# Substitutions in an antibody Fv against a universal stress family protein

The target is a universal stress family protein from Alcaligenaceae. Its site is mostly helical, with a few loop residues, and mixes hydrophobic side chains with acidic and other polar ones.

Target sequence: MRTILVPVDGSESSLRAVRAAIKASNELGGATLHIITVQAPIVSGNVTRFFSAEAINDYYQDEGNNALLPAKTLVDEAGLAYDSKVIVGPVAHTITDYAKKNNCDLIIMGTRGLGSVTGLILGSVTTKVLSLTDIPITLIK

Starting Fv: VH: EVQLVQSGAEVKKPGSSVKVSCKASGYIIVSYTTHWVRQAPGQGLEWIGEIFPLFDTIKYNQKFKDRATLTVDKSTSTAYMELSSLRSEDTAVYYCARQVRIGRMTLFSVWGQGTLVTVSS VL: DIQMTQSPSSVSASVGDRVTITCKASQSIEDYLAWYQQKPGKSPKLLIYKGGWLYSGVPSRFSDSGSGTDFTLTISSLQPEDFATYFCQQDYSDTITFGGGTKVEIK

Here is the predicted structure of the unmutated complex.
Amino acid sequence: MRTILVPVDGSESSLRAVRAAIKASNELGGATLHIITVQAPIVSGNVTRFFSAEAINDYYQDEGNNALLPAKTLVDEAGLAYDSKVIVGPVAHTITDYAKKNNCDLIIMGTRGLGSVTGLILGSVTTKVLSLTDIPITLIK
Amino acid sequence: EVQLVQSGAEVKKPGSSVKVSCKASGYIIVSYTTHWVRQAPGQGLEWIGEIFPLFDTIKYNQKFKDRATLTVDKSTSTAYMELSSLRSEDTAVYYCARQVRIGRMTLFSVWGQGTLVTVSS
Amino acid sequence: DIQMTQSPSSVSASVGDRVTITCKASQSIEDYLAWYQQKPGKSPKLLIYKGGWLYSGVPSRFSDSGSGTDFTLTISSLQPEDFATYFCQQDYSDTITFGGGTKVEIK
Repeated sequence: MRTILVPVDGSESSLRAVRAAIKASNELGGATLHIITVQAPIVSGNVTRFFSAEAINDYYQDEGNNALLPAKTLVDEAGLAYDSKVIVGPVAHTITDYAKKNNCDLIIMGTRGLGSVTGLILGSVTTKVLSLTDIPITLIK
Repeated sequence: EVQLVQSGAEVKKPGSSVKVSCKASGYIIVSYTTHWVRQAPGQGLEWIGEIFPLFDTIKYNQKFKDRATLTVDKSTSTAYMELSSLRSEDTAVYYCARQVRIGRMTLFSVWGQGTLVTVSS
Repeated sequence: DIQMTQSPSSVSASVGDRVTITCKASQSIEDYLAWYQQKPGKSPKLLIYKGGWLYSGVPSRFSDSGSGTDFTLTISSLQPEDFATYFCQQDYSDTITFGGGTKVEIK
């Protein structure tokens, strides 16, 4: 097991997934870590009509980088190398597409994330990722 | 370099208005929420409100909603806070701050230098 | 509005001392608490957010603990640059509120 994808959204559940990935990498004597966050596209006509693509992208990058920051802090403190990326797109499809393109062997993700309803076992993004790929997935409660 | 530079100190009479400017450099002002916070002499911080131009959202602390007006001029990269019907208790240092949102918490990592507004007769 | 009550209002301490500052919310704010440091004539500086995360560049001698209503900032070994006023902040409600501040002074 050599390449691990950890999608994050700034939630505590996603950060527990990062900690699990760090532990897995250390137990393997090192793994390639990919830590990504996915921003759903803004579809509001008012935003897209009245603001430049640069301003909209700056918003995406800020939101994404802030979601990545705690995860990057954890991985940096562990002394591990990683790739990180902010990606704009349909969340579950973008996660599975990234995993395929980068030959990820494992996806480690939280059971719930942003917008999760209290009481649900799995968030909607997690459920959809499970349906879209055959790549092994470790879910962290 | 990300910076917020505010207008200079002002002395105002009770009943008048003040408009404090906050010029942003190193980033696109409309892409971020700008907050306004004040600090009376020897006292803590008090949140006035926020403005986020991208989503056309403005929120005010209820205490100020009838007297405060927040605007942004994107052509000059400048946020403004106007406070009307000034009273002596409005004497404070007024700060603008750029929001950073980490772990779903609103935080203030970039601040203007502050603008002293003194209200006296 | 959620009131944030800090104590003590001031503390006198020497370099090397452990200093603790408390912040109490009038209702539960879960872990939605941040700490700021402010030196005279300067803008506040973010130290800790979201129940214990150190902001970039903040020394590890700063830590916090607590959740719900009762929170503590700890400086494990006070340094000369740590003499300042410290404020807590919540954003659990729509109205952001701050504590009244705790001044850490040289003894």

All structures and changes in binding here are predictions, not measurements. Numbering is sequential along each chain and follows no antibody scheme. Binder residues are marked VH or VL, and each mutant is built on and compared with the running best, initially the starting Fv.

## VH Y32K, F55K and V100N

Together, VH Y32K, F55K and V100N are predicted to leave binding about the same. VH K32 forms a salt bridge with target D58, where the tyrosine only packed. VH K55 hydrogen-bonds to target Y59 but gives up the phenylalanine's contacts with target I42 and V47, while VH N100 remains peripheral. Polar gains may offset lost packing, though the effects cannot be separated. None of the three is kept.

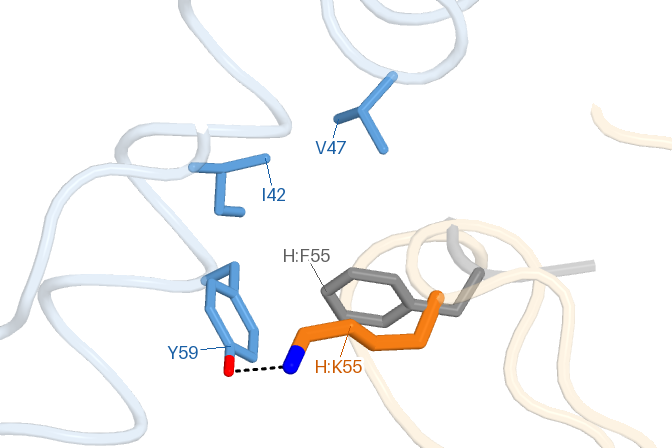
VH F55K, with the old side chain in gray, the new one in orange, and target I42, V47 and Y59 in blue. Only one of the repeated predictions is pictured each time, with dashes for its possible hydrogen bonds; the description keeps to bonds found in a majority of the models.

## VH I28N, S31A and R104E

Combining VH I28N, S31A and R104E is predicted to impair binding severely. In the running best, VH I28 rests against target E54, A55 and D58, and VH S31 hydrogen-bonds to the backbone of target A55. The mutant cannot be placed reliably. Lost packing, the missing hydroxyl and a new negative charge near target D9 are all possible causes.

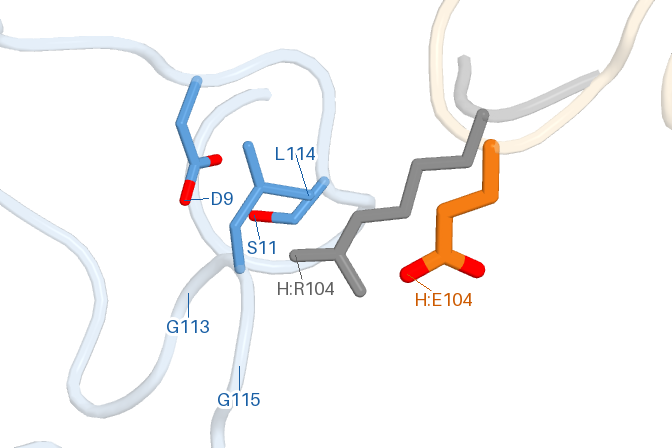
VH R104E, overlaid on the running best's pose, with target D9, S11 and L114.

## VH L54F

The VH L54F mutant is inferior by the score. The leucine, in CDR-H2, sits among target V47, F51 and Y59. Phenylalanine is also hydrophobic but may be too bulky here, although the modelled complex is too uncertain to confirm this.

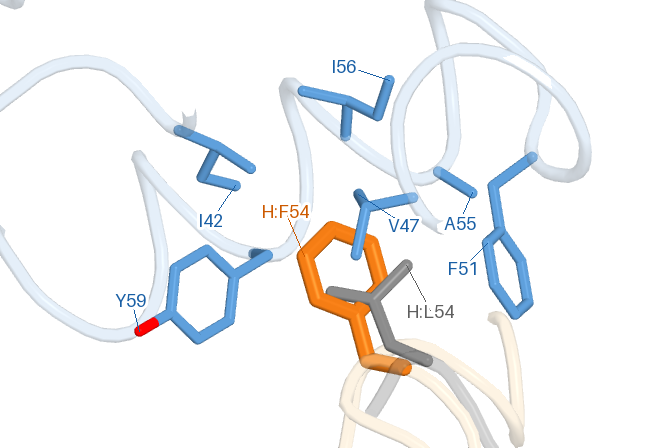
VH L54F with target V47, F51 and Y59.

## VH S31K

VH S31K is expected to reduce affinity sharply. Besides its hydrogen bond, the CDR-H1 serine lies against target D58 and Y59. No dependable pose emerges for the mutant, but a long lysine probably fits poorly in this space, even with an acid nearby.

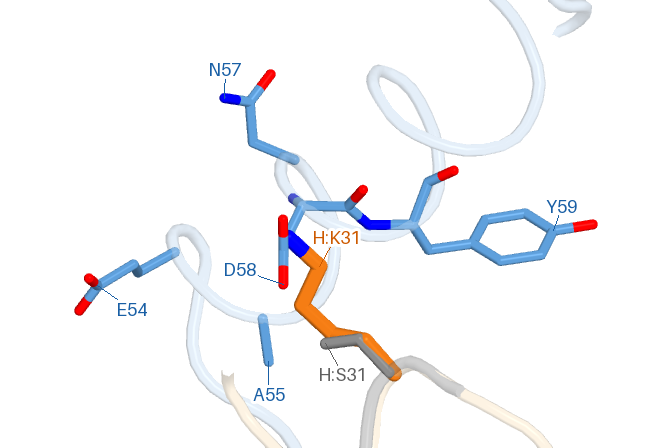
VH S31K, overlaid on the running best's pose, with target A55, D58 and Y59.

## VH G103L

VH G103L is predicted to boost binding greatly. The CDR-H3 glycine only grazes target G10, whereas leucine reaches target L15 and P70. A salt bridge also appears between VL K50 and target E12. The new side chain probably covers unused hydrophobic surface and may help settle the neighboring loops. This mutant becomes the running best.

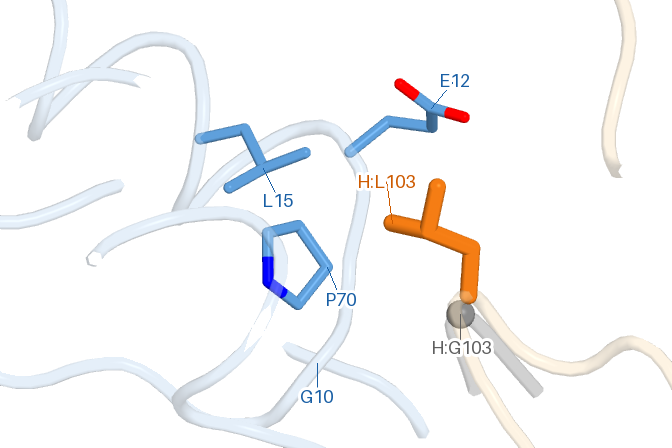
VH G103L with target G10, E12, L15 and P70.

## VH R104L

With VH R104L, the Fv is predicted to bind more weakly. Both side chains touch target L114 from CDR-H3, so the contacts do not explain the difference. Arginine's charge may matter near this acidic part of the target.

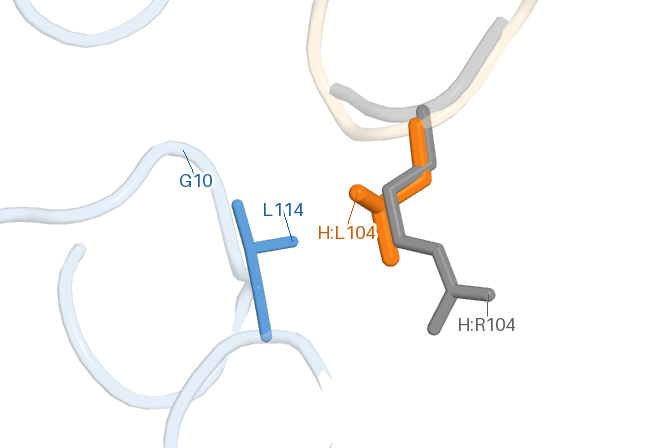
VH R104L with target G10 and L114.

## VL W53I

VL W53I is predicted to diminish binding. The CDR-L2 tryptophan spreads across target L15, P70, T73 and L74, while isoleucine merely brushes P70 and T73. Hydrophobicity alone seems insufficient without the reach of a ring.

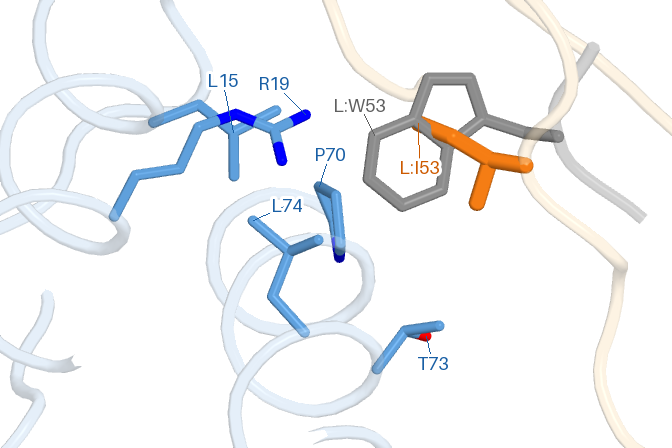
VL W53I with target L15, P70, T73 and L74.

## VL D31N

VL D31N is expected to enhance affinity. The CDR-L1 aspartate holds a negative charge close to target E12. Asparagine, similar in size but neutral, hydrogen-bonds to that glutamate, so a likely repulsion becomes an attraction. The substitution joins VH G103L in the running best.

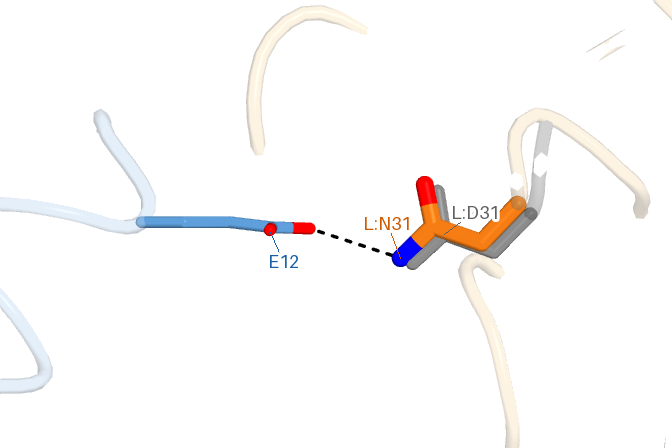
VL D31N with target E12.

## VH L54H

The VH L54H mutant is far inferior by the score. Leucine packs against target V47, F51 and Y59, and with histidine the complex has no trustworthy model. A polar ring is plausibly a poor match for this cluster in both shape and chemistry.

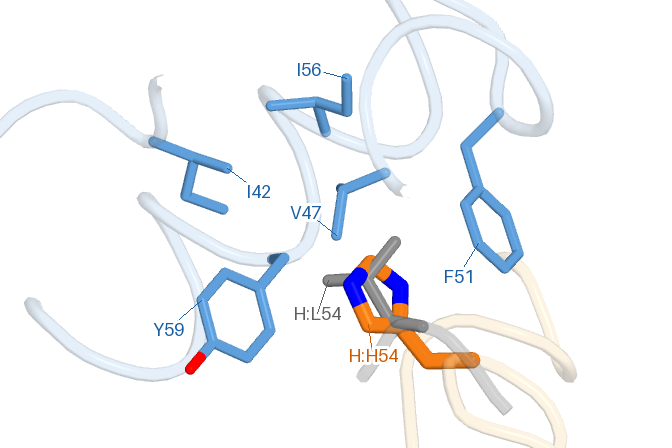
VH L54H with target V47, F51 and Y59.

## VH I28Y, VH I102V and VL W53V

The mutant carrying VH I28Y, VH I102V and VL W53V is predicted to bind much more weakly. VH Y28 keeps target A55 but loses E54 and D58. VH V102 keeps target P70 but loses N66, and VL V53 makes no lasting contact with the patch that tryptophan covered. Packing thins at all three positions, so no single substitution can take the blame.

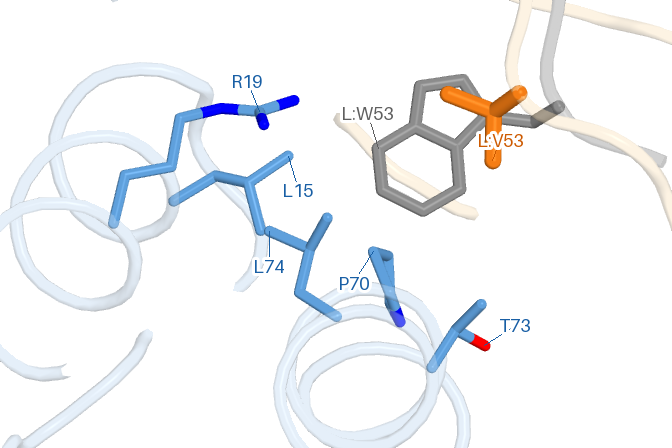
VL W53V with target L15, P70, T73 and L74.

## VH R101K

VH R101K is expected to leave affinity essentially unchanged. Either side chain at this CDR-H3 position is positive and scarcely reaches target N66, which fits a minor role at the interface. The running best retains arginine.

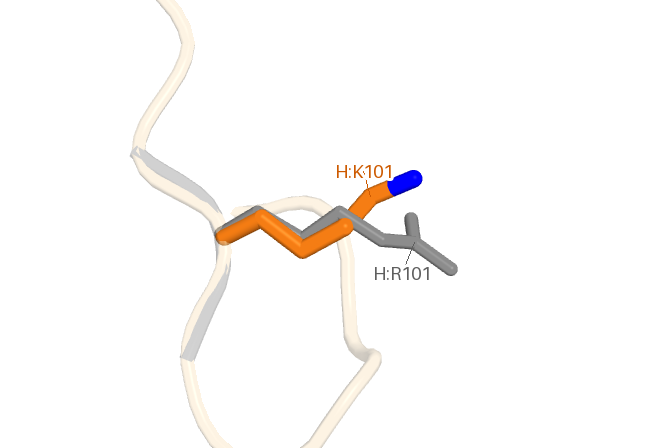
VH R101K, with no target residue close enough to be drawn.

## VH R104Y

VH R104Y is predicted to impair binding. Arginine's contact with target L114 gives way to packing on target G10 and S11 and a hydrogen bond to the backbone of target D9. These new contacts do not account for the decline. Both tyrosine and leucine remove the positive charge, which suggests that the charge is useful.

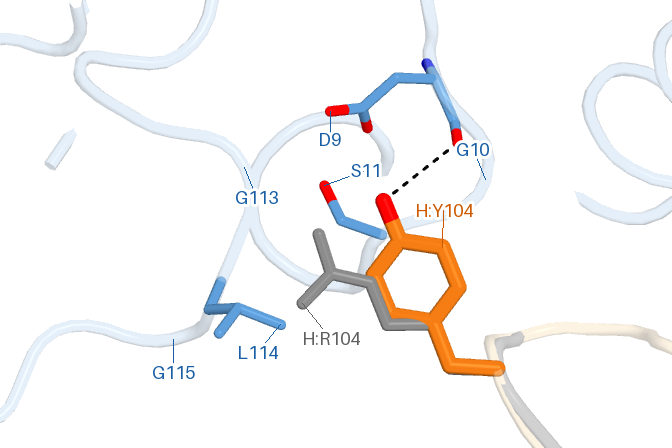
VH R104Y with target D9, G10, S11 and L114.

## VH I28A, L54W and R101Q

As a set, VH I28A, L54W and R101Q are predicted to diminish binding greatly. The mutant's placement is uncertain, so its contacts are unknown. Alanine offers less surface to target E54, A55 and D58, and tryptophan may crowd the cluster around target V47. Glutamine also removes a peripheral charge, and the three effects are confounded.

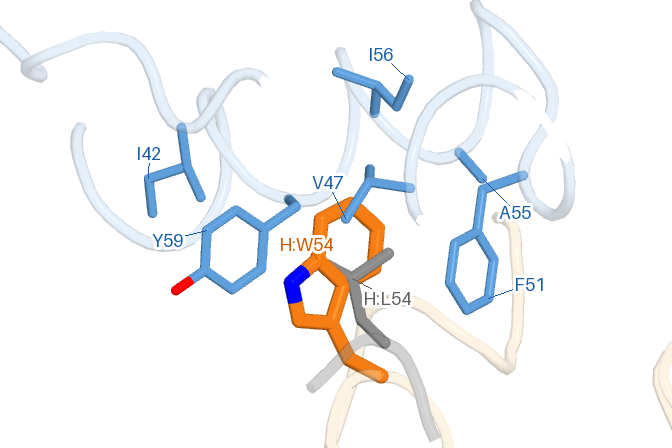
VH L54W with target V47, F51 and Y59.

## VH V30W

VH V30W is expected to reduce affinity substantially. Tryptophan meets target F51 just as valine does, but VH S31 loses its packing on target D58 and Y59, and the framework residue VH K74 loses a hydrogen bond to the backbone of target F50. The large ring probably pushes CDR-H1 and its surroundings out of position.

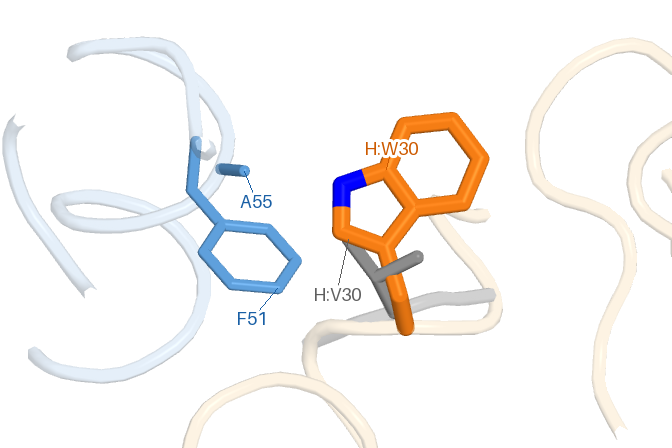
VH V30W with target F51 and A55.

## VH V100Q, VH R101K and VL W53F

The combination of VH V100Q, VH R101K and VL W53F is predicted to improve binding. VH Q100 packs against and hydrogen-bonds to target N66, which valine hardly reached. VL F53 preserves the contacts with target L15, P70, T73 and L74, and VH K101 stays peripheral, while VH Y32 loses contact with target D58.

Since VH R101K alone makes little difference, the gain probably comes from one or both of the other substitutions. All three enter the running best.

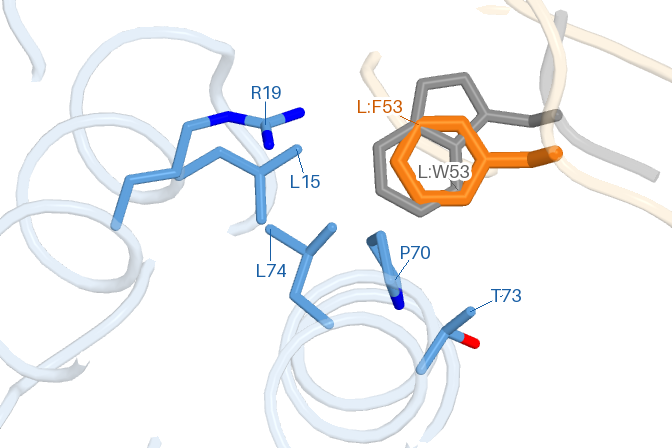
VL W53F with target L15, P70, T73 and L74.

## The best design and what the target wants

The best design carries VH V100Q, R101K and G103L with VL D31N and W53F. It is predicted to bind far more tightly than the starting Fv, and its interface is modelled with confidence.

Final Fv: VH: EVQLVQSGAEVKKPGSSVKVSCKASGYIIVSYTTHWVRQAPGQGLEWIGEIFPLFDTIKYNQKFKDRATLTVDKSTSTAYMELSSLRSEDTAVYYCARQQKILRMTLFSVWGQGTLVTVSS VL: DIQMTQSPSSVSASVGDRVTITCKASQSIENYLAWYQQKPGKSPKLLIYKGGFLYSGVPSRFSDSGSGTDFTLTISSLQPEDFATYFCQQDYSDTITFGGGTKVEIK

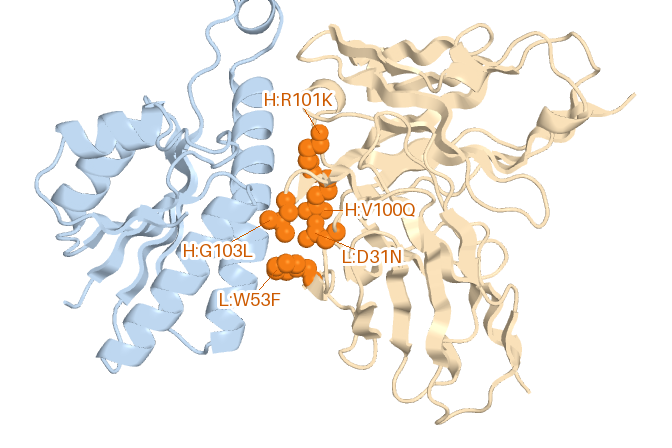
The whole final complex, with the target in pale blue, the binder in pale orange, and side chains that differ from the start as orange spheres.

The predictions favor covering two hydrophobic patches. Target I42, V47, F51 and Y59 are met by VH V30, F52, L54 and F55, with modest aliphatic side chains preferred at VH 30 and 54. The patch around target L15, P70 and L74 takes VH I102, a leucine at VH 103 and an aromatic ring at VL 53. Along the helix bearing target A55 and D58, the models favor keeping VH I28 and the small, hydrogen-bonding VH S31.

The polar surroundings call for complementary partners. Neutral VL N31 and positive VL K50 face target E12, VH Q100 meets target N66, and VH R104 forms a salt bridge with target D9 in the final model.

The predictions disfavor rings at VH 54, bulk at VH 30 or 31, smaller aliphatic residues at VL 53, a negative charge at VL 31 and loss of the positive charge at VH 104.